Shaping a nanobody against a DUF4352 domain-containing protein

The starting design is a 119-residue nanobody that rests its CDR loops against a set of strands and neighbouring loops on the target, a DUF4352 domain-containing protein from Actinomycetota. All structures and binding outcomes here come from computation, not measurement.

Target sequence: MADGYSGPVRILDTNGILLTVGTVDLTPEEGGSWGGKLRVFDNTGVAGKALRVGLVIPDGPTVTAQLDPHSVDGEFAISEVFGVGPAPF

Starting nanobody: QVQLVESGGGLVQPGGSLRLSCAASGSSISDYNMGWYRQAPGEQRESVASMSPVGNTKYADSVKGRFTISRDNAKNTVALQMNSLKPEDTAVYYCHAATFEGWGVIEYWGQGTQVTVSS

Co-folded model of the target and the binder:
């Protein structure tokens, strides 16, 4: 079975306020951690920032992750995702 | 499939105002990043304004304070209010819609509406 999640998410700040929507590609990592990449439109406060967020998985849990900025690709910003706590998959 | 049709372009004097509208059909725009681009003769198409599905906005530096993007998901429309127009704003203005599918992006473009700012 392939593990992980690739698809849409809602992105919340630490107070539970919706920051934006985006798409992720998340996988398990060795040692029980998880993470991957987040893509958002460049018109958001998430783009280019290191921050702690909630990721809301459709029909699934809300999980905590640390985002670190990685690159810009046209109208999109890509962040690395470092999962906090149990994986949502 | 989403089809986008712009309207509201025209000829206006410097300092004047225009309101562009983009009517979308085929799907709801509620999950789309909506935007306006423009292209002047001999130039590359450039982003003017955009609005995320949740209302975040971004503007080109050259239009900040003068242009305002808005959307009406119930009417499936997006608009660009253009105030204090300058000759440099002369261009064809295009409506743009984009969303995510999996890791990928789906985009749609309108055919454009001409805005001319001239004495």

Residues are numbered sequentially along each chain, not by an antibody scheme. In CDR3, the nanobody's Phe100 lies across target strand residues including Phe41 and Phe76, with Trp103 alongside. CDR2 runs from the target's Leu18 and Val21 to its polar loop at Asp42, Asn43 and Thr44, while framework Tyr37 hydrogen-bonds to target Glu75. Each variant is made from the best design so far, the incumbent, and compared with it.

What does N33T do in CDR1, where Asn33 lies against the target's Phe41 and hydrogen-bonds to its Asn43?

Prediction: The variant scores far below the incumbent, and no reliable bound structure emerges. Threonine is also polar, but its short, branched side chain probably cannot reproduce the amide's hydrogen bond.

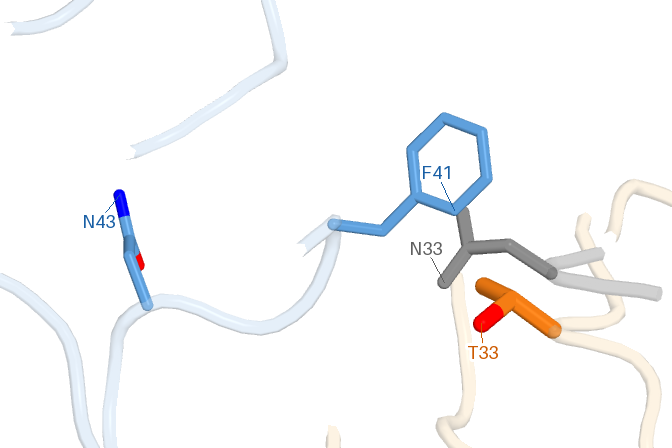
N33T beside target Phe41 and Asn43, with the old side chain gray, the new one orange and target residues blue. Here and below, any dashes link polar atoms that lie close in one sampled model; the text goes by what most predictions agree on, which may be fewer bonds.

How does V54F fare in CDR2, where Val54 touches the target's Leu18 and Thr20?

Prediction: It scores below the incumbent. Phe54 keeps those partners and adds target Val21, but the nanobody's Trp103 loses Thr23, Val24 and Lys37 on the target. The larger ring may shift how the whole binder sits.

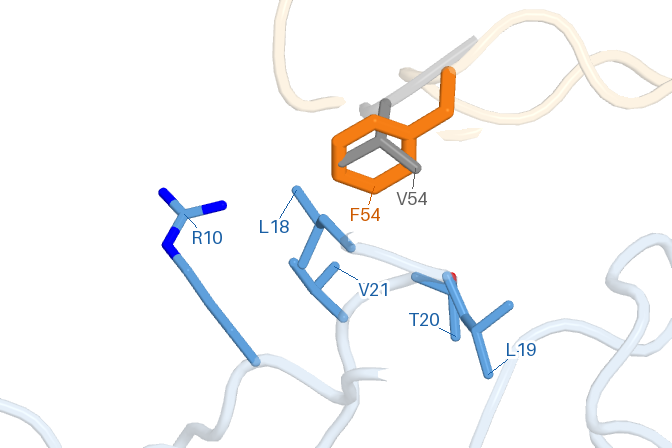
V54F with target Leu18, Thr20 and Val21.

What follows from N56Y+F100P? The nanobody's Asn56 touches target Thr44, and its Phe100 covers target Gly22, Thr23, Arg39, Val40, Phe41 and Phe76.

Prediction: The pair scores far below the incumbent, with no dependable placement on the target. Proline removes a broad aromatic surface and constrains the backbone, a plausible cause, although the tyrosine may contribute.

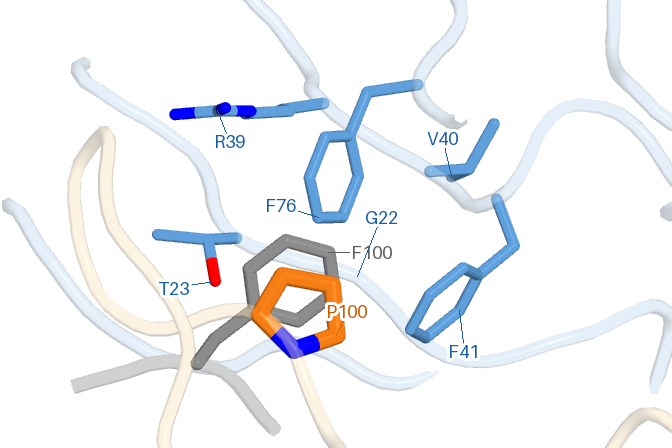
F100P among target Thr23, Arg39, Phe41 and Phe76.

And S50D+F100M, which changes the same phenylalanine along with Ser50, a CDR2 hydrogen-bond partner of target Asn43?

Prediction: This variant also scores far below the incumbent, and its binding mode is uncertain. Methionine is hydrophobic but lacks a flat ring, and aspartate would bring negative charge near the target's Asp42 and Glu75. Either could be responsible.

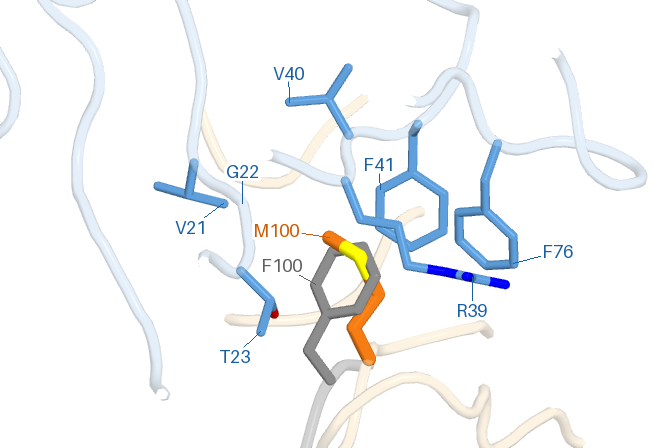
F100M among target Val21, Arg39, Phe41 and Phe76.

What happens with S50L alone, replacing the hydroxyl that bonds to target Asn43?

Prediction: The result scores below the incumbent. Leu50 touches Asn43 without a hydrogen bond. Small shifts elsewhere, including a new salt bridge from nanobody Asp31 to target Arg10, do not make up the difference. A hydrocarbon side chain seems poorly suited to this polar spot.

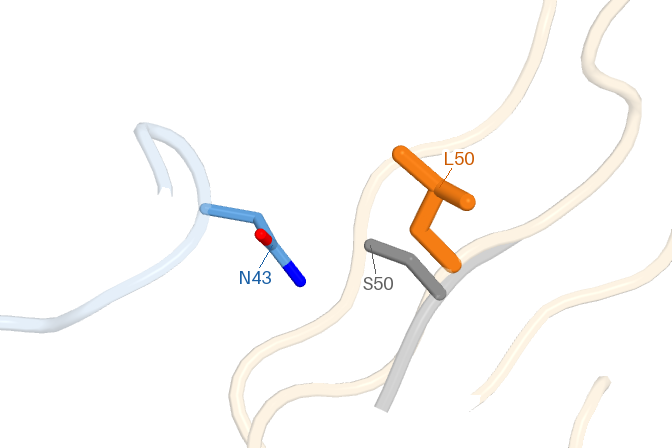
S50L next to target Asn43.

How does S50K+N56D compare, given that Ser50 bonds to the target's Asn43 and Asn56 rests on its Thr44?

Prediction: It scores above the incumbent and takes its place. Lys50 forms salt bridges with target Asp42 and Glu75 while touching Asn43. Asp56 keeps Thr44, makes a backbone hydrogen bond to Asn43 and bonds to the backbone of target Gly45. The nanobody's Glu107 also no longer sits close to the like-charged Glu75. Better charge matching is a likely reason, though the replacements share the credit.

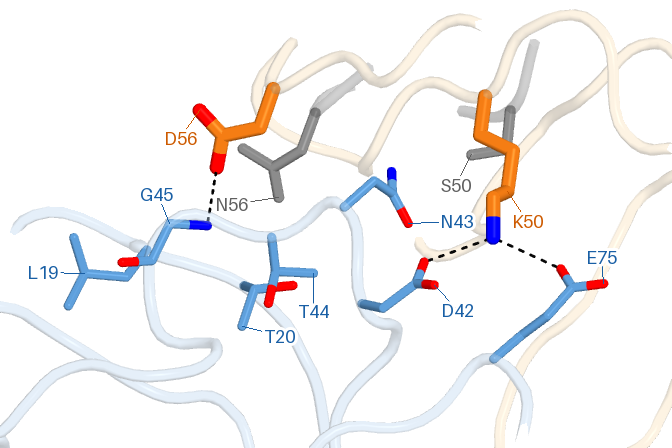
S50K+N56D with target Asp42, Asn43, Thr44, Gly45 and Glu75.

What comes of K50N+W103T? Lys50 holds those salt bridges, while Trp103 spreads over target Thr23, Val24, Asp25, Lys37 and Arg39, with a backbone hydrogen bond to the last.

Prediction: The variant scores far below the incumbent. Asn50 hydrogen-bonds to target Asn43 but cannot pair charges, and Thr103 touches only target Ser6. Both the lost salt bridges and the lost ring surface may matter.

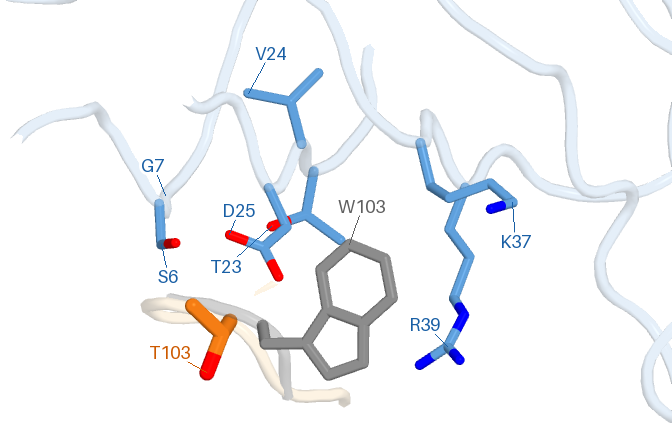
W103T with target Ser6, Thr23, Lys37 and Arg39.

What is the effect of G102R in CDR3, where the glycine makes a backbone hydrogen bond to target Thr23?

Prediction: This replacement scores above the incumbent and is carried forward. Arg102 merely grazes target Pro8, the hydrogen bond disappears, and the nanobody's Trp103 leaves target Thr23, Val24 and Asp25. The contacts do not explain the gain.

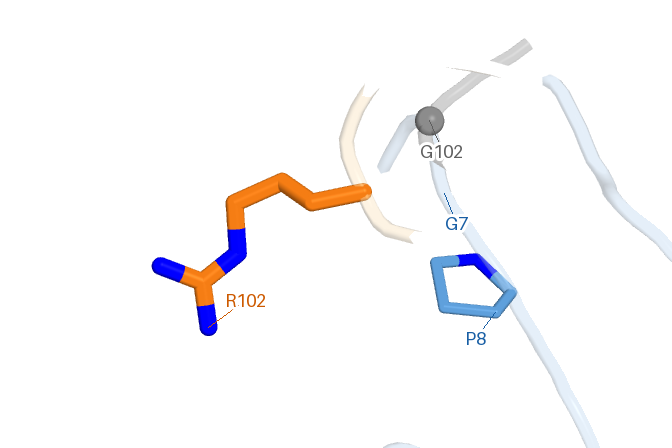
G102R near target Gly7 and Pro8.

Where does K50S+V105L land? Lys50 pairs with the target's Asp42 and Glu75, and Val105 in CDR3 touches its Phe76.

Prediction: It scores below the incumbent. Leu105 reaches target Phe41 as well as Phe76, but Ser50 offers only a hydrogen bond to Asn43, and the nanobody's Phe100 loses target Val40. The extra hydrophobic contact probably does not compensate for the missing salt bridges.

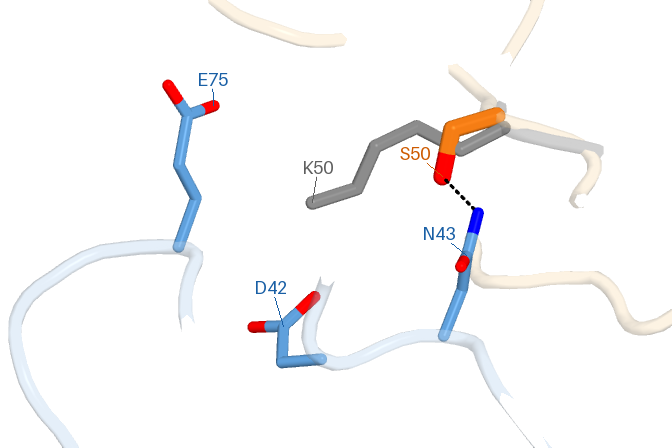
K50S facing target Asp42, Asn43 and Glu75.

What about E101Y, at a CDR3 glutamate that just brushes target Pro8?

Prediction: The tyrosine variant scores below the incumbent. Its ring makes the same marginal contact, so the added bulk finds no new partner. The contacts leave the decline itself unexplained.

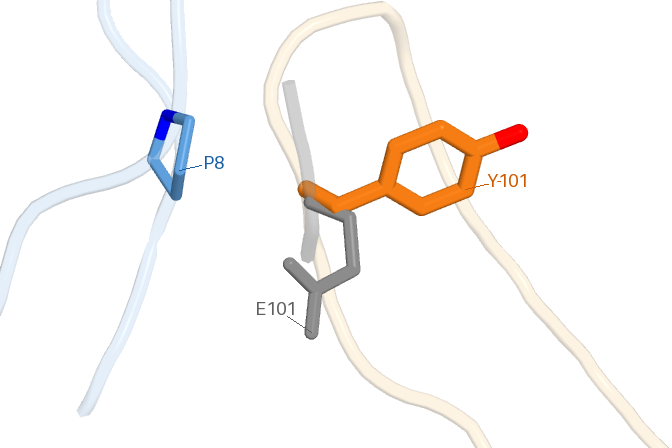
E101Y near target Pro8.

How does N33Q+D56N perform? Asn33 meets target Phe41 and Asn43, while Asp56 engages the target loop from Asn43 to Gly45.

Prediction: Together they score below the incumbent. Gln33 keeps Phe41 but drops the hydrogen bond to Asn43, and Asn56 still bonds to the Gly45 backbone. The nanobody's Tyr37 also loses its bond to target Glu75. As with threonine, position 33 may need asparagine's exact reach, though the lost charge at 56 could count too.

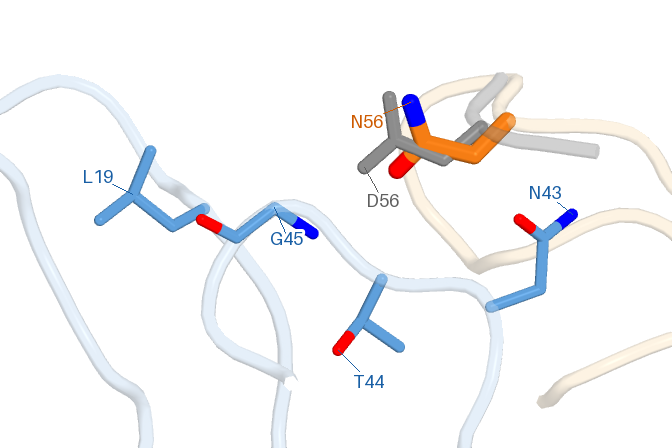
D56N beside target Asn43, Thr44 and Gly45.

What does P53V+E101S bring? In the incumbent, Pro53 in CDR2 only skims the target's Thr20 and Val21, and Glu101 skims its Pro8.

Prediction: The pair scores above the incumbent and succeeds it. Val53 settles against Thr20 and Val21, while Ser101 stays at the margin. A branched hydrophobic side chain plausibly fits this strand surface better, but removing the glutamate may also help.

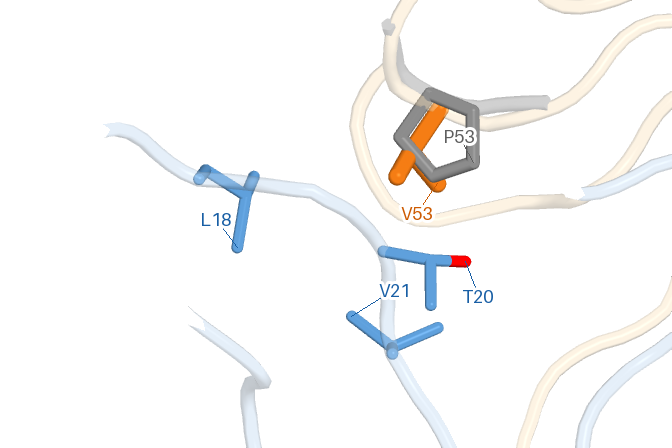
P53V with target Leu18, Thr20 and Val21.

What happens with T99V+S101R, where Thr99 lightly contacts target Val21 and Phe41, and Ser101 lightly contacts target Pro8?

Prediction: This variant scores far below the incumbent and cannot be placed reliably. The old contacts are too slight to explain that. The lost hydroxyls or the added charge might disturb the shape of CDR3.

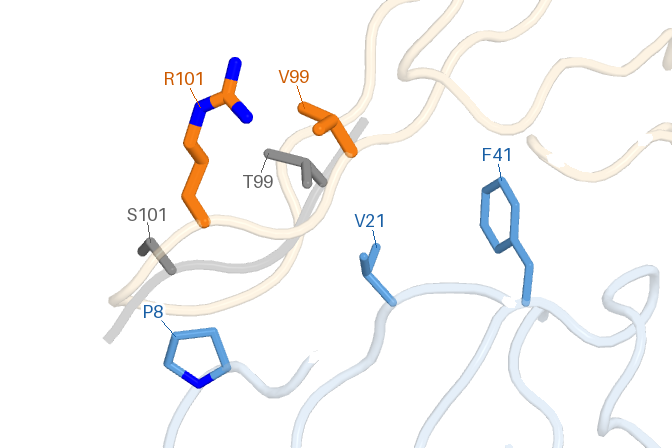
T99V+S101R near target Pro8, Val21 and Phe41.

How does D56G fare, now that Asp56 touches target Thr44 and hydrogen-bonds to the backbone of target Gly45?

Prediction: On its own it scores far below the incumbent. Gly56 makes a backbone hydrogen bond to target Asn43 but loses both Thr44 and Gly45, and the nanobody's Val53 slips off target Thr20. The aspartate side chain appears to anchor CDR2, and glycine may also loosen the loop.

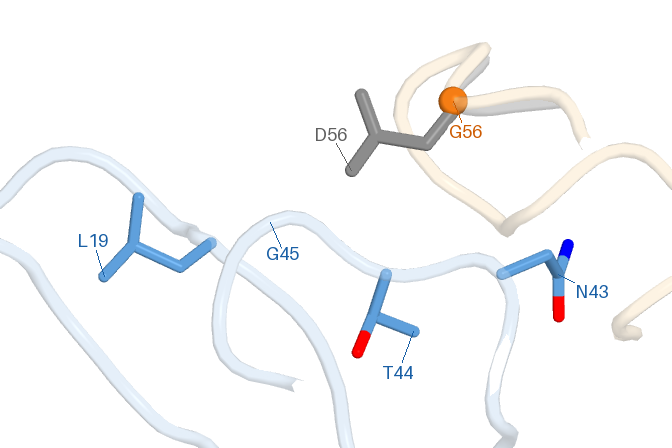
D56G beside target Asn43, Thr44 and Gly45.

What results from V53Y+V105W, where Val53 sits on the target's Thr20 and Val21, and Val105 on its Phe76?

Prediction: The combination scores far below the incumbent, with no trustworthy model of the complex. One or both rings may be too large for spaces that valine already fills.

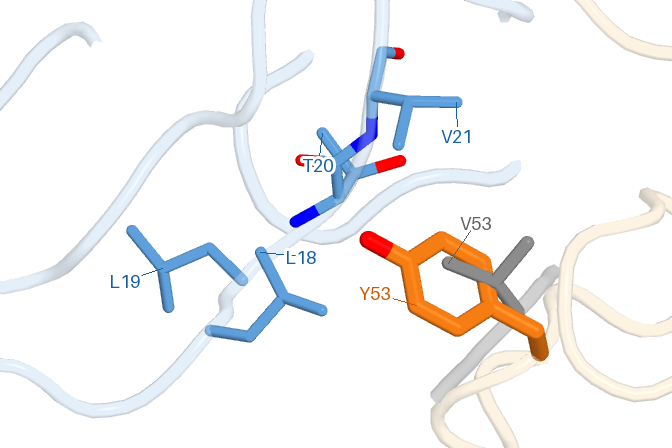
V53Y with target Leu18, Thr20 and Val21.

And D56L+R102W, with Asp56 engaging target Thr44 and Gly45, and Arg102 at the fringe of target Pro8?

Prediction: It scores far below the incumbent. Trp102 gains contact with target Tyr5, Gly7 and Pro8, and Leu56 keeps Thr44 but cannot hydrogen-bond to Gly45 through its side chain. Losing that bond fits the glycine result, though the tryptophan's part is not separated.

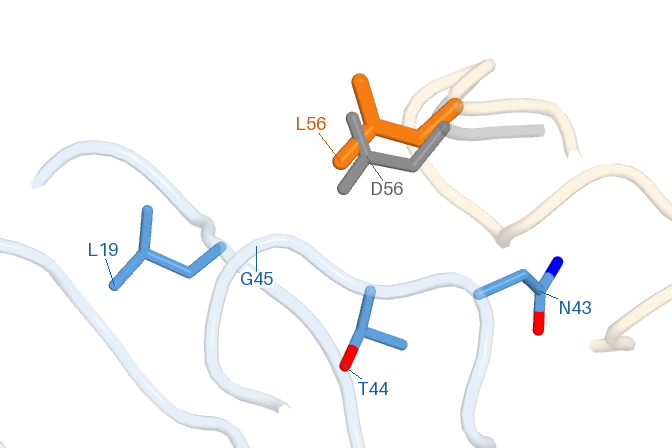
D56L beside target Asn43, Thr44 and Gly45.

How does V54A+K58D compare? Val54 now touches the target's Leu18 and Leu19, while Lys58 lies along its Asp42 and Asn43 and forms a salt bridge with Asp42.

Prediction: The variant scores far below the incumbent. Ala54 retains only Leu19, Asp58 hardly reaches Asn43, and the nanobody's Tyr37 loses target Glu75. Reversing a charge beside an acidic loop is a likely cause, with the smaller hydrophobic contact possibly adding to it.

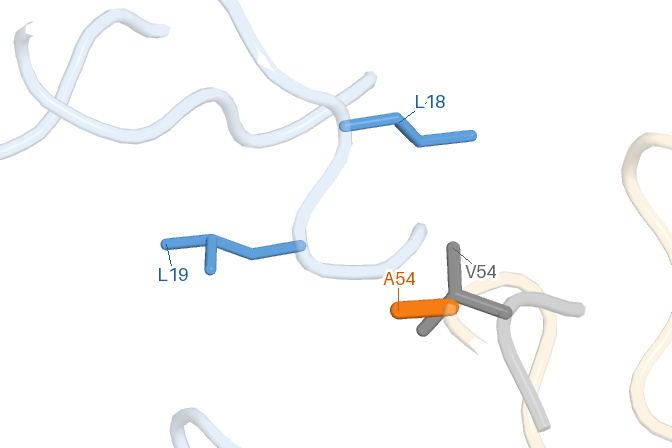
V54A with target Leu18 and Leu19.

What does K50Y+D56E do, where Lys50 pairs with target Asp42 and Glu75, and Asp56 holds target Thr44 and Gly45?

Prediction: It scores far below the incumbent, and no convincing bound arrangement is found. Tyrosine cannot form the salt bridges, and glutamate may be too long for the backbone hydrogen bond. Their separate effects are unknown.

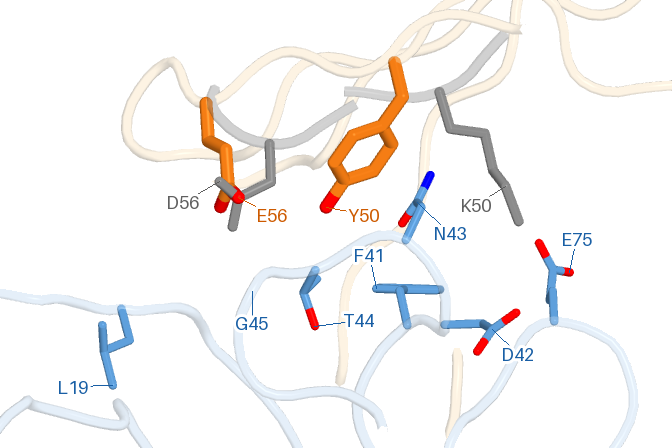
K50Y+D56E with target Asp42, Asn43, Thr44, Gly45 and Glu75.

The best design overall carries S50K+P53V+N56D+E101S+G102R. It scores far above the starting design, and its interface is predicted with confidence.

Final nanobody: QVQLVESGGGLVQPGGSLRLSCAASGSSISDYNMGWYRQAPGEQRESVAKMSVVGDTKYADSVKGRFTISRDNAKNTVALQMNSLKPEDTAVYYCHAATFSRWGVIEYWGQGTQVTVSS

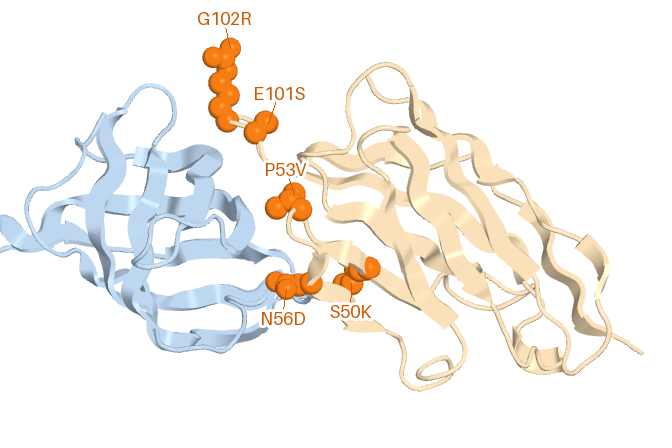
The final complex, with the target pale blue, the nanobody pale orange and side chains that differ from the start as orange spheres.

For this target, the predictions favor positive charge facing the acidic Asp42 and Glu75, supplied by the nanobody's Lys50 and Lys58, with Tyr37 adding a hydrogen bond to Glu75. They also favor short polar side chains along the adjoining target loop: Asn33 for Asn43, and Asp56 for Thr44 and the Gly45 backbone.

On the target's strands, the favored arrangement keeps the nanobody's aromatic Phe100 across the patch around Phe41 and Phe76, flanked by compact Ala98 and Val105, although Phe100 is never replaced alone. Valines at 53 and 54 suit the target stretch from Leu18 to Val21. Ser101 and Arg102 belong to the best design, but their contacts do not show why.

The predictions argue against acidic or uncharged substitutes for the two lysines, removing the hydrogen-bonding side chain at 56, changing Asn33, and crowding the valine sites with large rings. Several of these cautions rest on paired replacements, and throughout, extra contact alone is a poor guide to predicted binding strength.